Student: Which surface of 2-dehydro-3-deoxy-phosphogluconate aldolase does this minibinder cover?

The target sequence is: MNKILKKLEQFGIVPVVVLEDDKDAALLAKALCDGGLACAEVTFRTAAAEESIRIMSEKFPEMVVGAGTVLTVEQVDRAVKAGAQFIVSPGFNPVVVKYCIDHEIPITPGVVTPSEMEQAIAMGLEVVKFFPAEPSGGLDMIKAVAAPYTTLRFMPTGGINPENIVPYLQYDKILACGGSWMVKGNLVARGDFDQITELTKEAVSLVYSAREVK

The starting binder is: ITLKEYFKVIKRYKEARERIAASGGDNDEAEKFLKEEFKKFLKMFLEYLKRKRRNGDDDDDDDDQ

Predicted structure:
Amino acid sequence: MNKILKKLEQFGIVPVVVLEDDKDAALLAKALCDGGLACAEVTFRTAAAEESIRIMSEKFPEMVVGAGTVLTVEQVDRAVKAGAQFIVSPGFNPVVVKYCIDHEIPITPGVVTPSEMEQAIAMGLEVVKFFPAEPSGGLDMIKAVAAPYTTLRFMPTGGINPENIVPYLQYDKILACGGSWMVKGNLVARGDFDQITELTKEAVSLVYSAREVK
Amino acid sequence: ITLKEYFKVIKRYKEARERIAASGGDNDEAEKFLKEEFKKFLKMFLEYLKRKRRNGDDDDDDDDQ
């Protein structure tokens, strides 16, 4: 398994970040690192994404920074040039996935159906994003589909929160979970980075607890 | 138990594990007892979450990819 994906597994949670302004990138990265999650998936939903990735990668070289909501090869190139170490897409686009594989760029494309999972397996992927996790049946659905796909592990994202994440983390086919509760836009907009750090510390303790008695 | 209570249990568990480790010697029985007690609290937390989900609590979580 890829070295970057092993680091994400160690963290157990990948903060999914939407930044409106790249001036907040360094403060957000510091808050996450201080809280114990030196990783982030910065989404391409805003114009600030590319520069935010660059700021985080340059100022926090130990942080594992990736790009989310990546829909095109051009966006892959922009993200990687800015310092992104992994790519996340909401769905399975074979053109984007093959490009990442051919250039040795870690990618976790979103899947929810057996057909998408089988396509990911056929292209040699070991880890996929399960998205949107809770609306699609959550952990019960993952357990139901995982039996025939013994080579796949999952990164559930969508509806993950402190009240449902522990059972996910206890299932051995879950690599890590994506979540945004510790980096919600209103916390960033208010400049409440102390609260972001505290929520991050709480998230780390949930990972610890889930894995301690697994 | 509730989420806030569960965070307190996690903290107390970690502190107890650190005290056992700092005491030295063979701590197998103490660690086994402590882990079994923690499992009981985890079970109560998971049961609370099941009841909360059946009651239809809405969660305003971000549905990012």
């Amino acid at each position: 398994m890829n070295k970057i994906l092993k680091k994400l597994e160690q963290f157990g949670i990948v903060p999914v970040v939407v930044l409106e302004d790249d001036k907040d990138a360094a403060l957000l990265a510091k808050a996450l690192c201080d809280g114990g999650l030196a990783c982030a998936e910065v989404t391409f939903r805003t114009a600030a994404a590319e520069e935010s990735i660059r700021i985080m990668s340059e100022k926090f070289p130990e942080m594992v920074v990736g790009a989310g909501t990546v829909l095109t090869v051009e966006q892959v190139d922009r993200a990687v040039k800015a310092g992104a170490q992994f790519i996340v897409s909401p769905g399975f686009n074979p053109v984007v996935v093959k490009y990442c594989i051919d250039h040795e760029i870690p990618i976790t494309p979103g899947v929810v159906t057996p057909s998408e999972m089988e396509q990911a397996i056929a292209m040699g992927l070991e880890v996929v994003k399960f998205f949107p996790a809770e609306p699609s049946g959550g952990l019960d659905m993952i357990k139901a589909v995982a039996a025939p796909y013994t080579t796949l592990r999952f990164m559930p994202t969508g509806g993950i929160n402190p009240e449902n994440i522990v059972p996910y983390l206890q299932y051995d086919k879950i690599l890590a979970c994506g979540g945004s509760w510790m980096v919600k836009g209103n916390l960033v907009a208010r400049g409440d980075f102390d609260q972001i750090t505290e929520l991050t510390k709480e998230a780390v303790s949930l990972v610890y607890s889930a894995r301690e008695v697994k | 138990i509730t989420l806030k209570e569960y965070f307190k249990v996690i903290k107390r568990y970690k502190e107890a594990r650190e005290r056992i480790a700092a005491s030295g010697g063979d701590n197998d029985e103490a660690e086994k007892f402590l882990k079994e007690e923690f499992k009981k609290f985890l079970k109560m937390f998971l049961e609370y979450l099941k009841r909360k989900r059946r009651n239809g609590d809405d969660d305003d979580d971000d549905d990012d990819q």

Tutor: Its two helices lie across the target's C-terminal helix and a neighbouring loop and helix, a surface that mixes hydrophobic side chains with serines and glutamates. The structures are computed, and every verdict on binding is a prediction from a modelled interface, not a measurement.

Student: What happens on swapping binder glutamine 65 to asparagine?

Tutor: The candidate ranks about the same, so the starting design stays. Gln65, at the tip of the binder's tail, hydrogen-bonds to target Thr69, while the shorter Asn65 only grazes target Val16. Elsewhere, binder Arg53 gains a salt bridge to target Glu134.

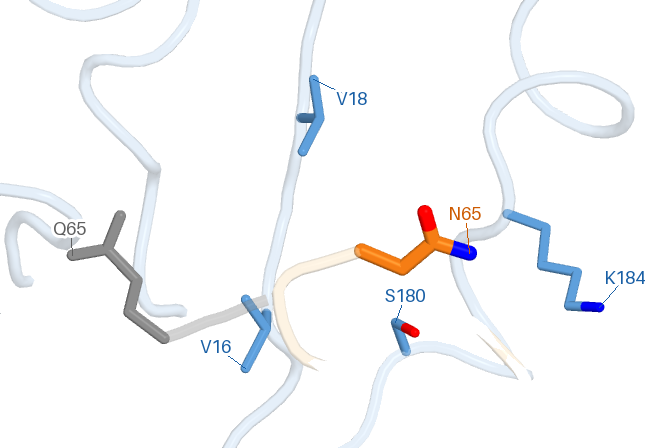
Glutamine 65 (gray) to asparagine (orange) is overlaid in the new pose, with target Val16, Val18, Ser180 and Lys184 in blue. The close-ups each come from a single predicted structure, whose polar contacts are dashed; a bond that most other predictions lack is treated as absent in the text.

Student: What about phenylalanine 7 to leucine, tyrosine 13 to isoleucine, arginine 17 to alanine and aspartate 62 to glutamate?

Tutor: Together they bring a large predicted loss, and the binder cannot be placed reliably. Beforehand, Phe7 rests on target Glu202 and Leu206, Tyr13 on target Tyr208, and both Tyr13 and Arg17 bond to target Glu212. Asp62 has no steady partner. Isoleucine and alanine cannot supply those polar bonds, which may matter, but no single swap can be blamed.

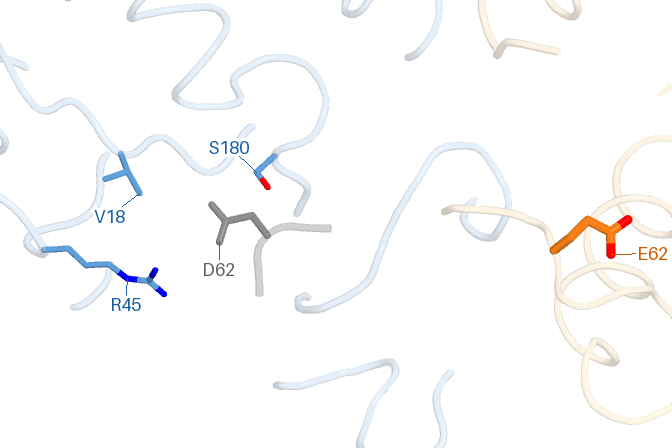
Aspartate 62 to glutamate is laid onto the earlier pose, near target Val18, Arg45 and Ser180.

Student: And aspartate 64 to isoleucine?

Tutor: It is predicted to be tolerated, but is not kept. Asp64 only brushes target Thr157, Gly158 and Ser180, and Ile64 finds no lasting contact, so there seems little to lose.

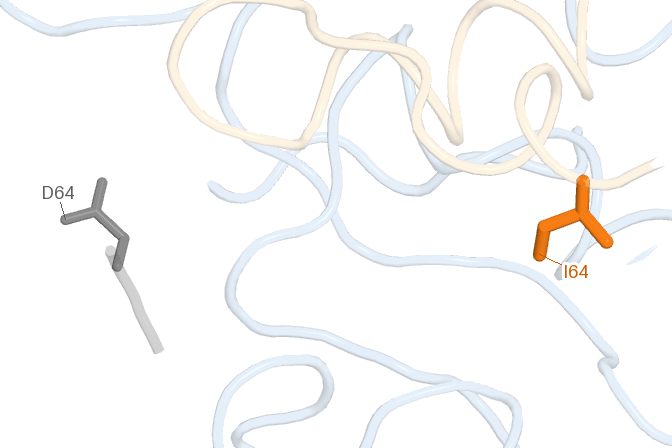
Aspartate 64 to isoleucine is overlaid in the new pose.

Student: How does leucine 49 to valine fare?

Tutor: It ranks far higher and becomes the best design so far. In the binder's second helix, both leucine and the smaller, beta-branched valine lie against target Glu163, while binder Leu42 loses its contact with target Val213. These contacts do not explain the gain.

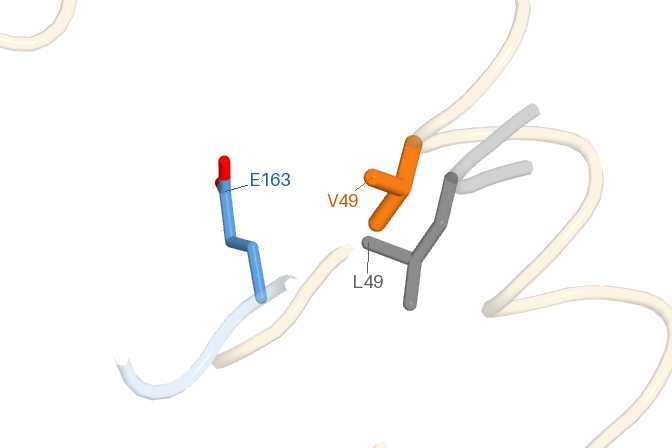
Leucine 49 to valine appears beside target Glu163.

Student: What of arginine 17 to tryptophan, phenylalanine 38 to alanine, leucine 42 to proline and aspartate 63 to lysine?

Tutor: The modelled interface deteriorates sharply, leaving no trustworthy pose. Before the swaps, Arg17 pairs with target Glu212, Phe38 covers target Ser209 and Val213, Leu42 meets target Val166, and Asp63 skims target Lys184. A lost charge pair, a missing ring and a helix-breaking proline could each contribute.

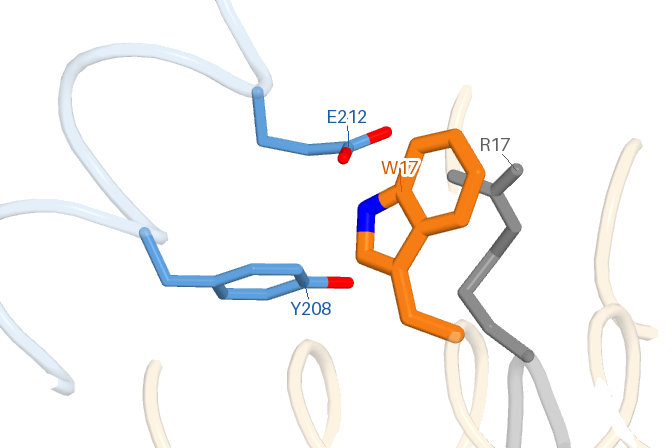
Arginine 17 to tryptophan is laid onto the earlier pose, by target Tyr208 and Glu212.

Student: And aspartate 63 to asparagine?

Tutor: The ranking hardly moves, and the swap is not carried forward. Removing the charge ends a marginal contact with target Lys184, which apparently contributes little.

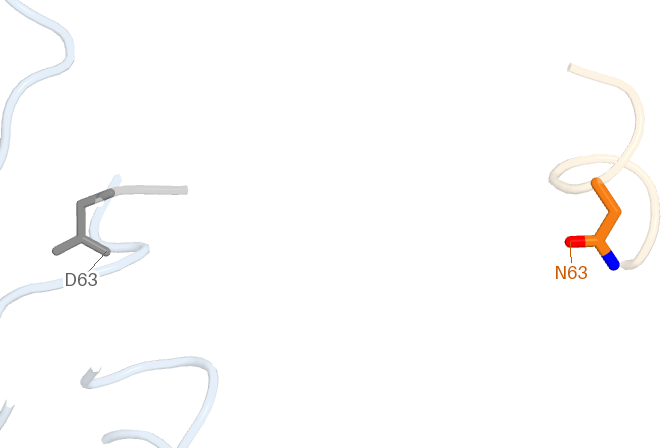
Aspartate 63 to asparagine is overlaid in the new pose.

Student: What does leucine 46 to lysine do?

Tutor: It is predicted to impair binding. Leu46, in the second helix, sits against target Pro167, whereas Lys46 hydrogen-bonds to target Gln170. Binder Leu3 also picks up target Glu163. The new contacts seem not to repay the lost nonpolar packing on the proline ring.

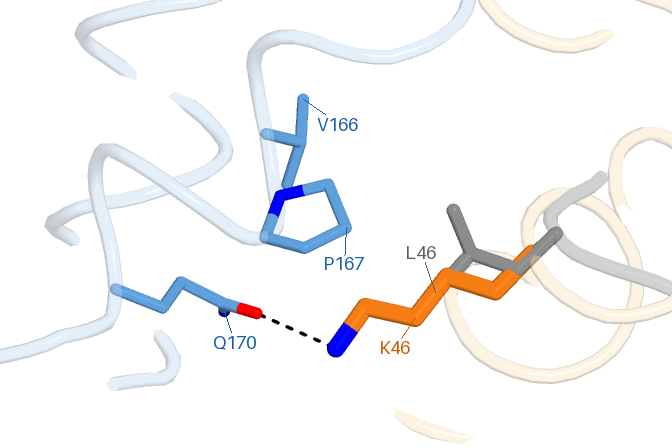
Leucine 46 to lysine is shown with target Val166, Pro167 and Gln170.

Student: How about isoleucine 10 to methionine, leucine 46 to valine, aspartate 61 to glutamate and aspartate 62 to serine?

Tutor: That candidate ranks far lower, and its placement is uncertain. In the best design so far, Ile10 fits against target Ser205 and Ser209, and Leu46 against target Pro167. Asp61 has no stable contact, and Asp62 makes a backbone hydrogen bond to target Lys184. Both helix positions stay hydrophobic, so shape may matter, though the tail swaps cannot be excluded.

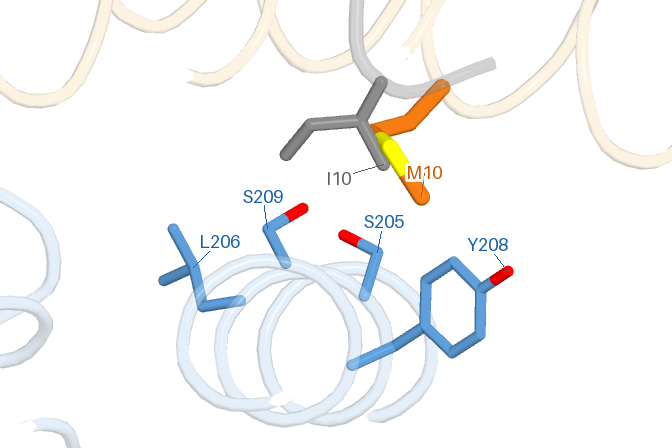
Isoleucine 10 to methionine is shown with target Ser205, Leu206, Tyr208 and Ser209.

Student: And tyrosine 6 to threonine?

Tutor: This is predicted to be severely damaging. Tyr6, in the first helix, lies over target Leu206 and Ser209 and hydrogen-bonds to that serine. With threonine, no dependable pose emerges. It keeps a hydroxyl but probably lacks the ring's reach and packing surface.

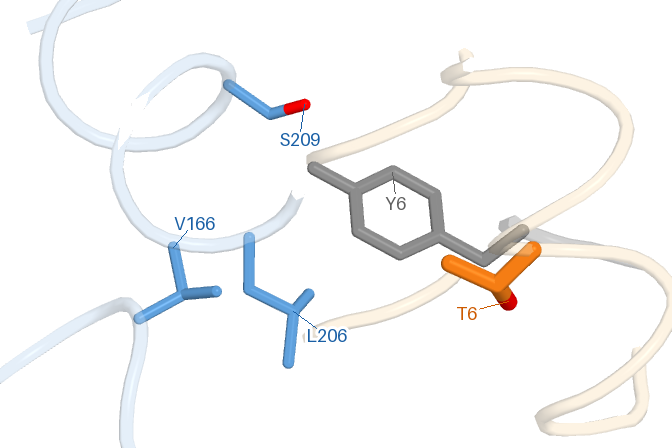
Tyrosine 6 to threonine appears with target Val166, Leu206 and Ser209.

Student: What follows from lysine 35 to glycine?

Tutor: A large predicted loss follows. Lys35 holds target Glu212 through packing, a salt bridge and a hydrogen bond to its backbone. Gly35 makes no steady contact, the binder shifts, and its Val49 leaves target Glu163. The lysine likely anchors the second helix, which flexible glycine may also destabilize.

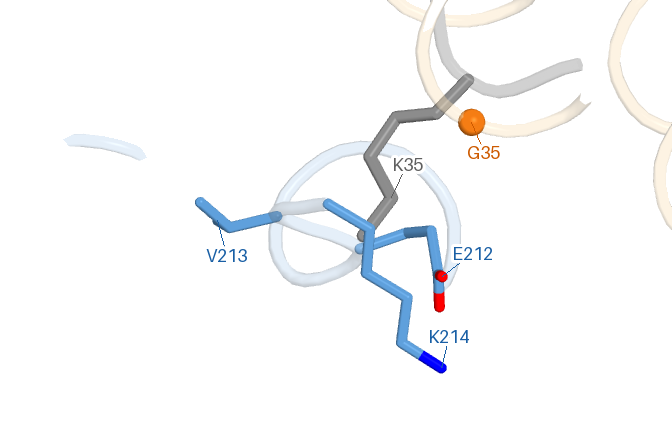
Lysine 35 to glycine is shown by target Glu212, Val213 and Lys214.

Student: What about tyrosine 13 to methionine, arginine 17 to histidine, phenylalanine 38 to asparagine and valine 49 to histidine?

Tutor: They are predicted to impair binding greatly, with no convincing arrangement of the complex. The old residues touch target Tyr208, Ser209, Glu212, Val213 and Glu163. Losing aromatic packing and polar bonds to Glu212 is a plausible cause, but the effects cannot be separated.

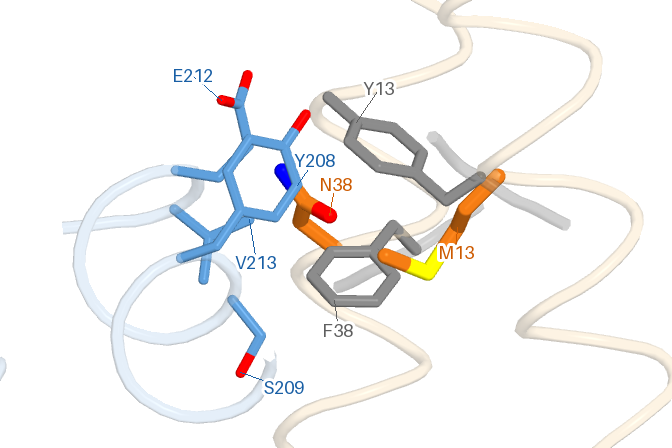
Phenylalanine 38 to asparagine and tyrosine 13 to methionine are laid onto the earlier pose, with target Tyr208, Ser209, Glu212 and Val213.

Student: And arginine 17 to lysine, leucine 42 to phenylalanine, leucine 46 to methionine and glutamine 65 to asparagine?

Tutor: The modelled interface improves, and these swaps join Val49 in the best design so far. Lys17 preserves the salt bridge to target Glu212, Met46 still covers target Pro167, and Asn65 makes only glancing contacts. Where Leu42 reaches just target Val166, the larger Phe42 adds target Gln170 and Val213. Binder Phe45 now meets target Val166 too. At target Glu163, binder Leu3 gains packing and Tyr48 a hydrogen bond, while Val49 leaves it for Pro167. Broader packing may explain the gain, but no swap earns the credit alone.

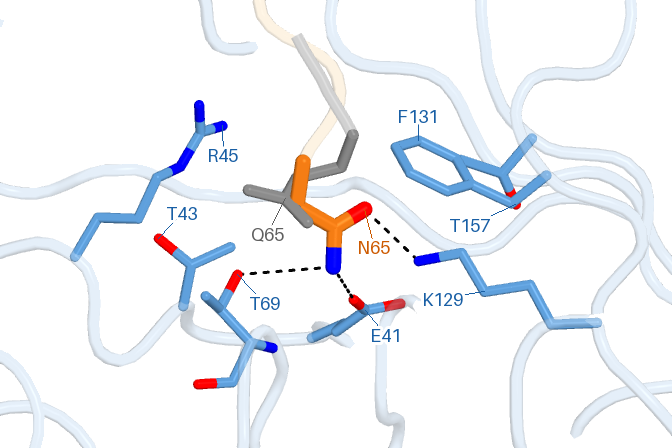
Glutamine 65 to asparagine is shown among target residues including Thr43, Arg45, Thr69 and Phe131.

Student: How do tyrosine 6 to isoleucine, isoleucine 10 to phenylalanine, tyrosine 48 to tryptophan and valine 49 to alanine fare?

Tutor: The candidate ranks far lower and has no reliable pose. The swaps alter the residues facing target Ser205, Leu206, Ser209, Glu163 and Pro167. Removing binder Tyr6 is a suspect, given the threonine result, though a bulky ring at position 10 might also crowd the target helix.

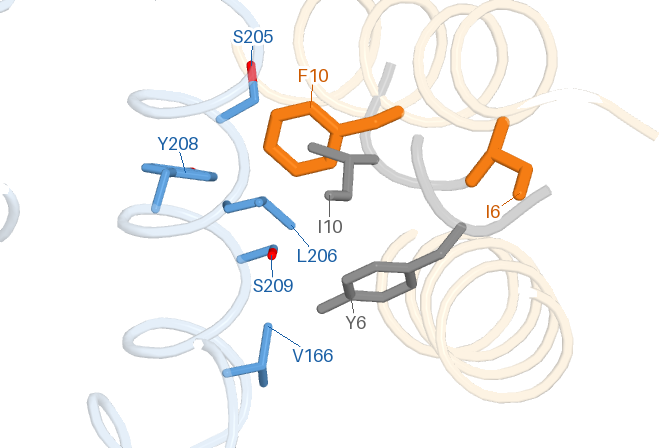
Isoleucine 10 to phenylalanine and tyrosine 6 to isoleucine appear with target Val166, Ser205, Leu206, Tyr208 and Ser209.

Student: What does aspartate 64 to proline do?

Tutor: Predicted binding is essentially unchanged, so Asp64 stays. Its backbone hydrogen bond to target Arg45 gives way to a faint touch from proline, suggesting that the bond matters little.

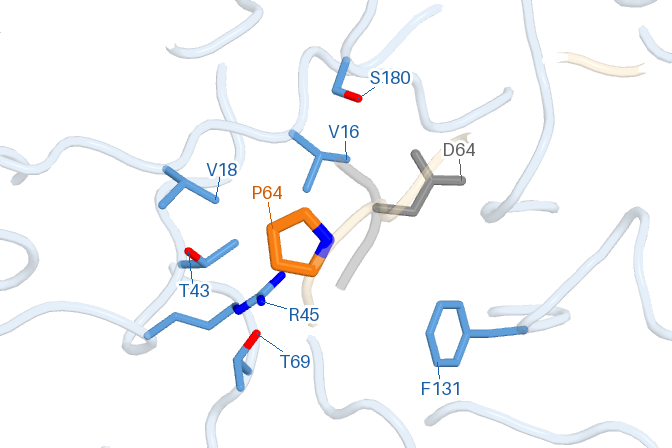
Aspartate 64 to proline is shown with target residues including Val16, Thr43 and Arg45.

Student: And tyrosine 48 to tryptophan alone?

Tutor: It is predicted to be tolerated, without displacing the best design so far. Tyr48 hydrogen-bonds to target Glu163, and Trp48 leans against it instead. This swap alone is therefore unlikely to explain the earlier combined loss.

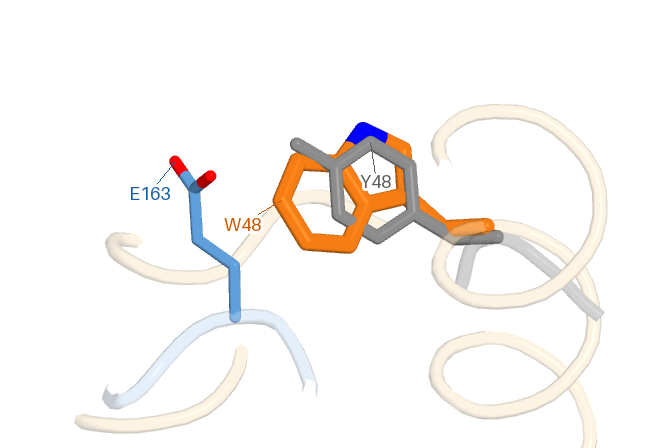
Tyrosine 48 to tryptophan appears beside target Glu163.

Student: Which design is best overall?

Tutor: The one carrying Lys17, Phe42, Met46, Val49 and Asn65. It ranks far higher than the start, and its interface is predicted with confidence.

Its sequence is: ITLKEYFKVIKRYKEAKERIAASGGDNDEAEKFLKEEFKKFFKMFMEYVKRKRRNGDDDDDDDDN

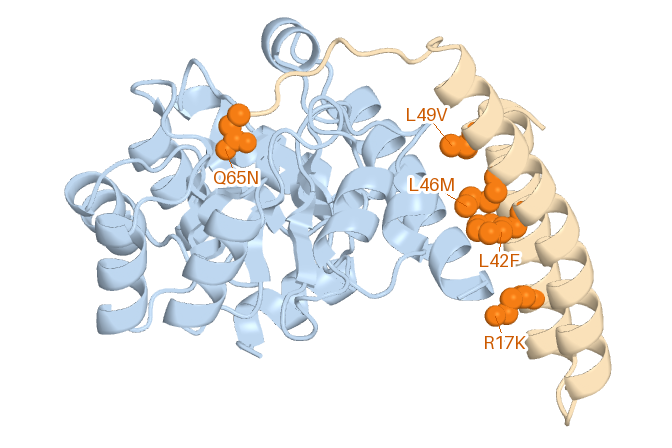
The final complex shows the target in pale blue and the binder in pale orange, with changed side chains as orange spheres.

Student: So what does this target want from a binder?

Tutor: The predictions favor close packing along the target's C-terminal helix, from binder Tyr6, Phe7, Ile10, Tyr13 and Phe38, with positive side chains at binder positions 17 and 35 beside target Glu212. The evidence is clearest for Tyr6 and Lys35, each replaced on its own.

Over target Val166 and Pro167, they favor hydrophobic residues: compact valine at binder position 49 and, as part of a combined change, phenylalanine at 42 and methionine at 46. Either tyrosine or tryptophan at 48 suits target Glu163, and single swaps in the acidic tail make little difference. They argue against shrinking Tyr6, stripping away the Lys35 side chain or putting lysine at 46, and, less directly, against proline within a helix or removing several interface contacts at once.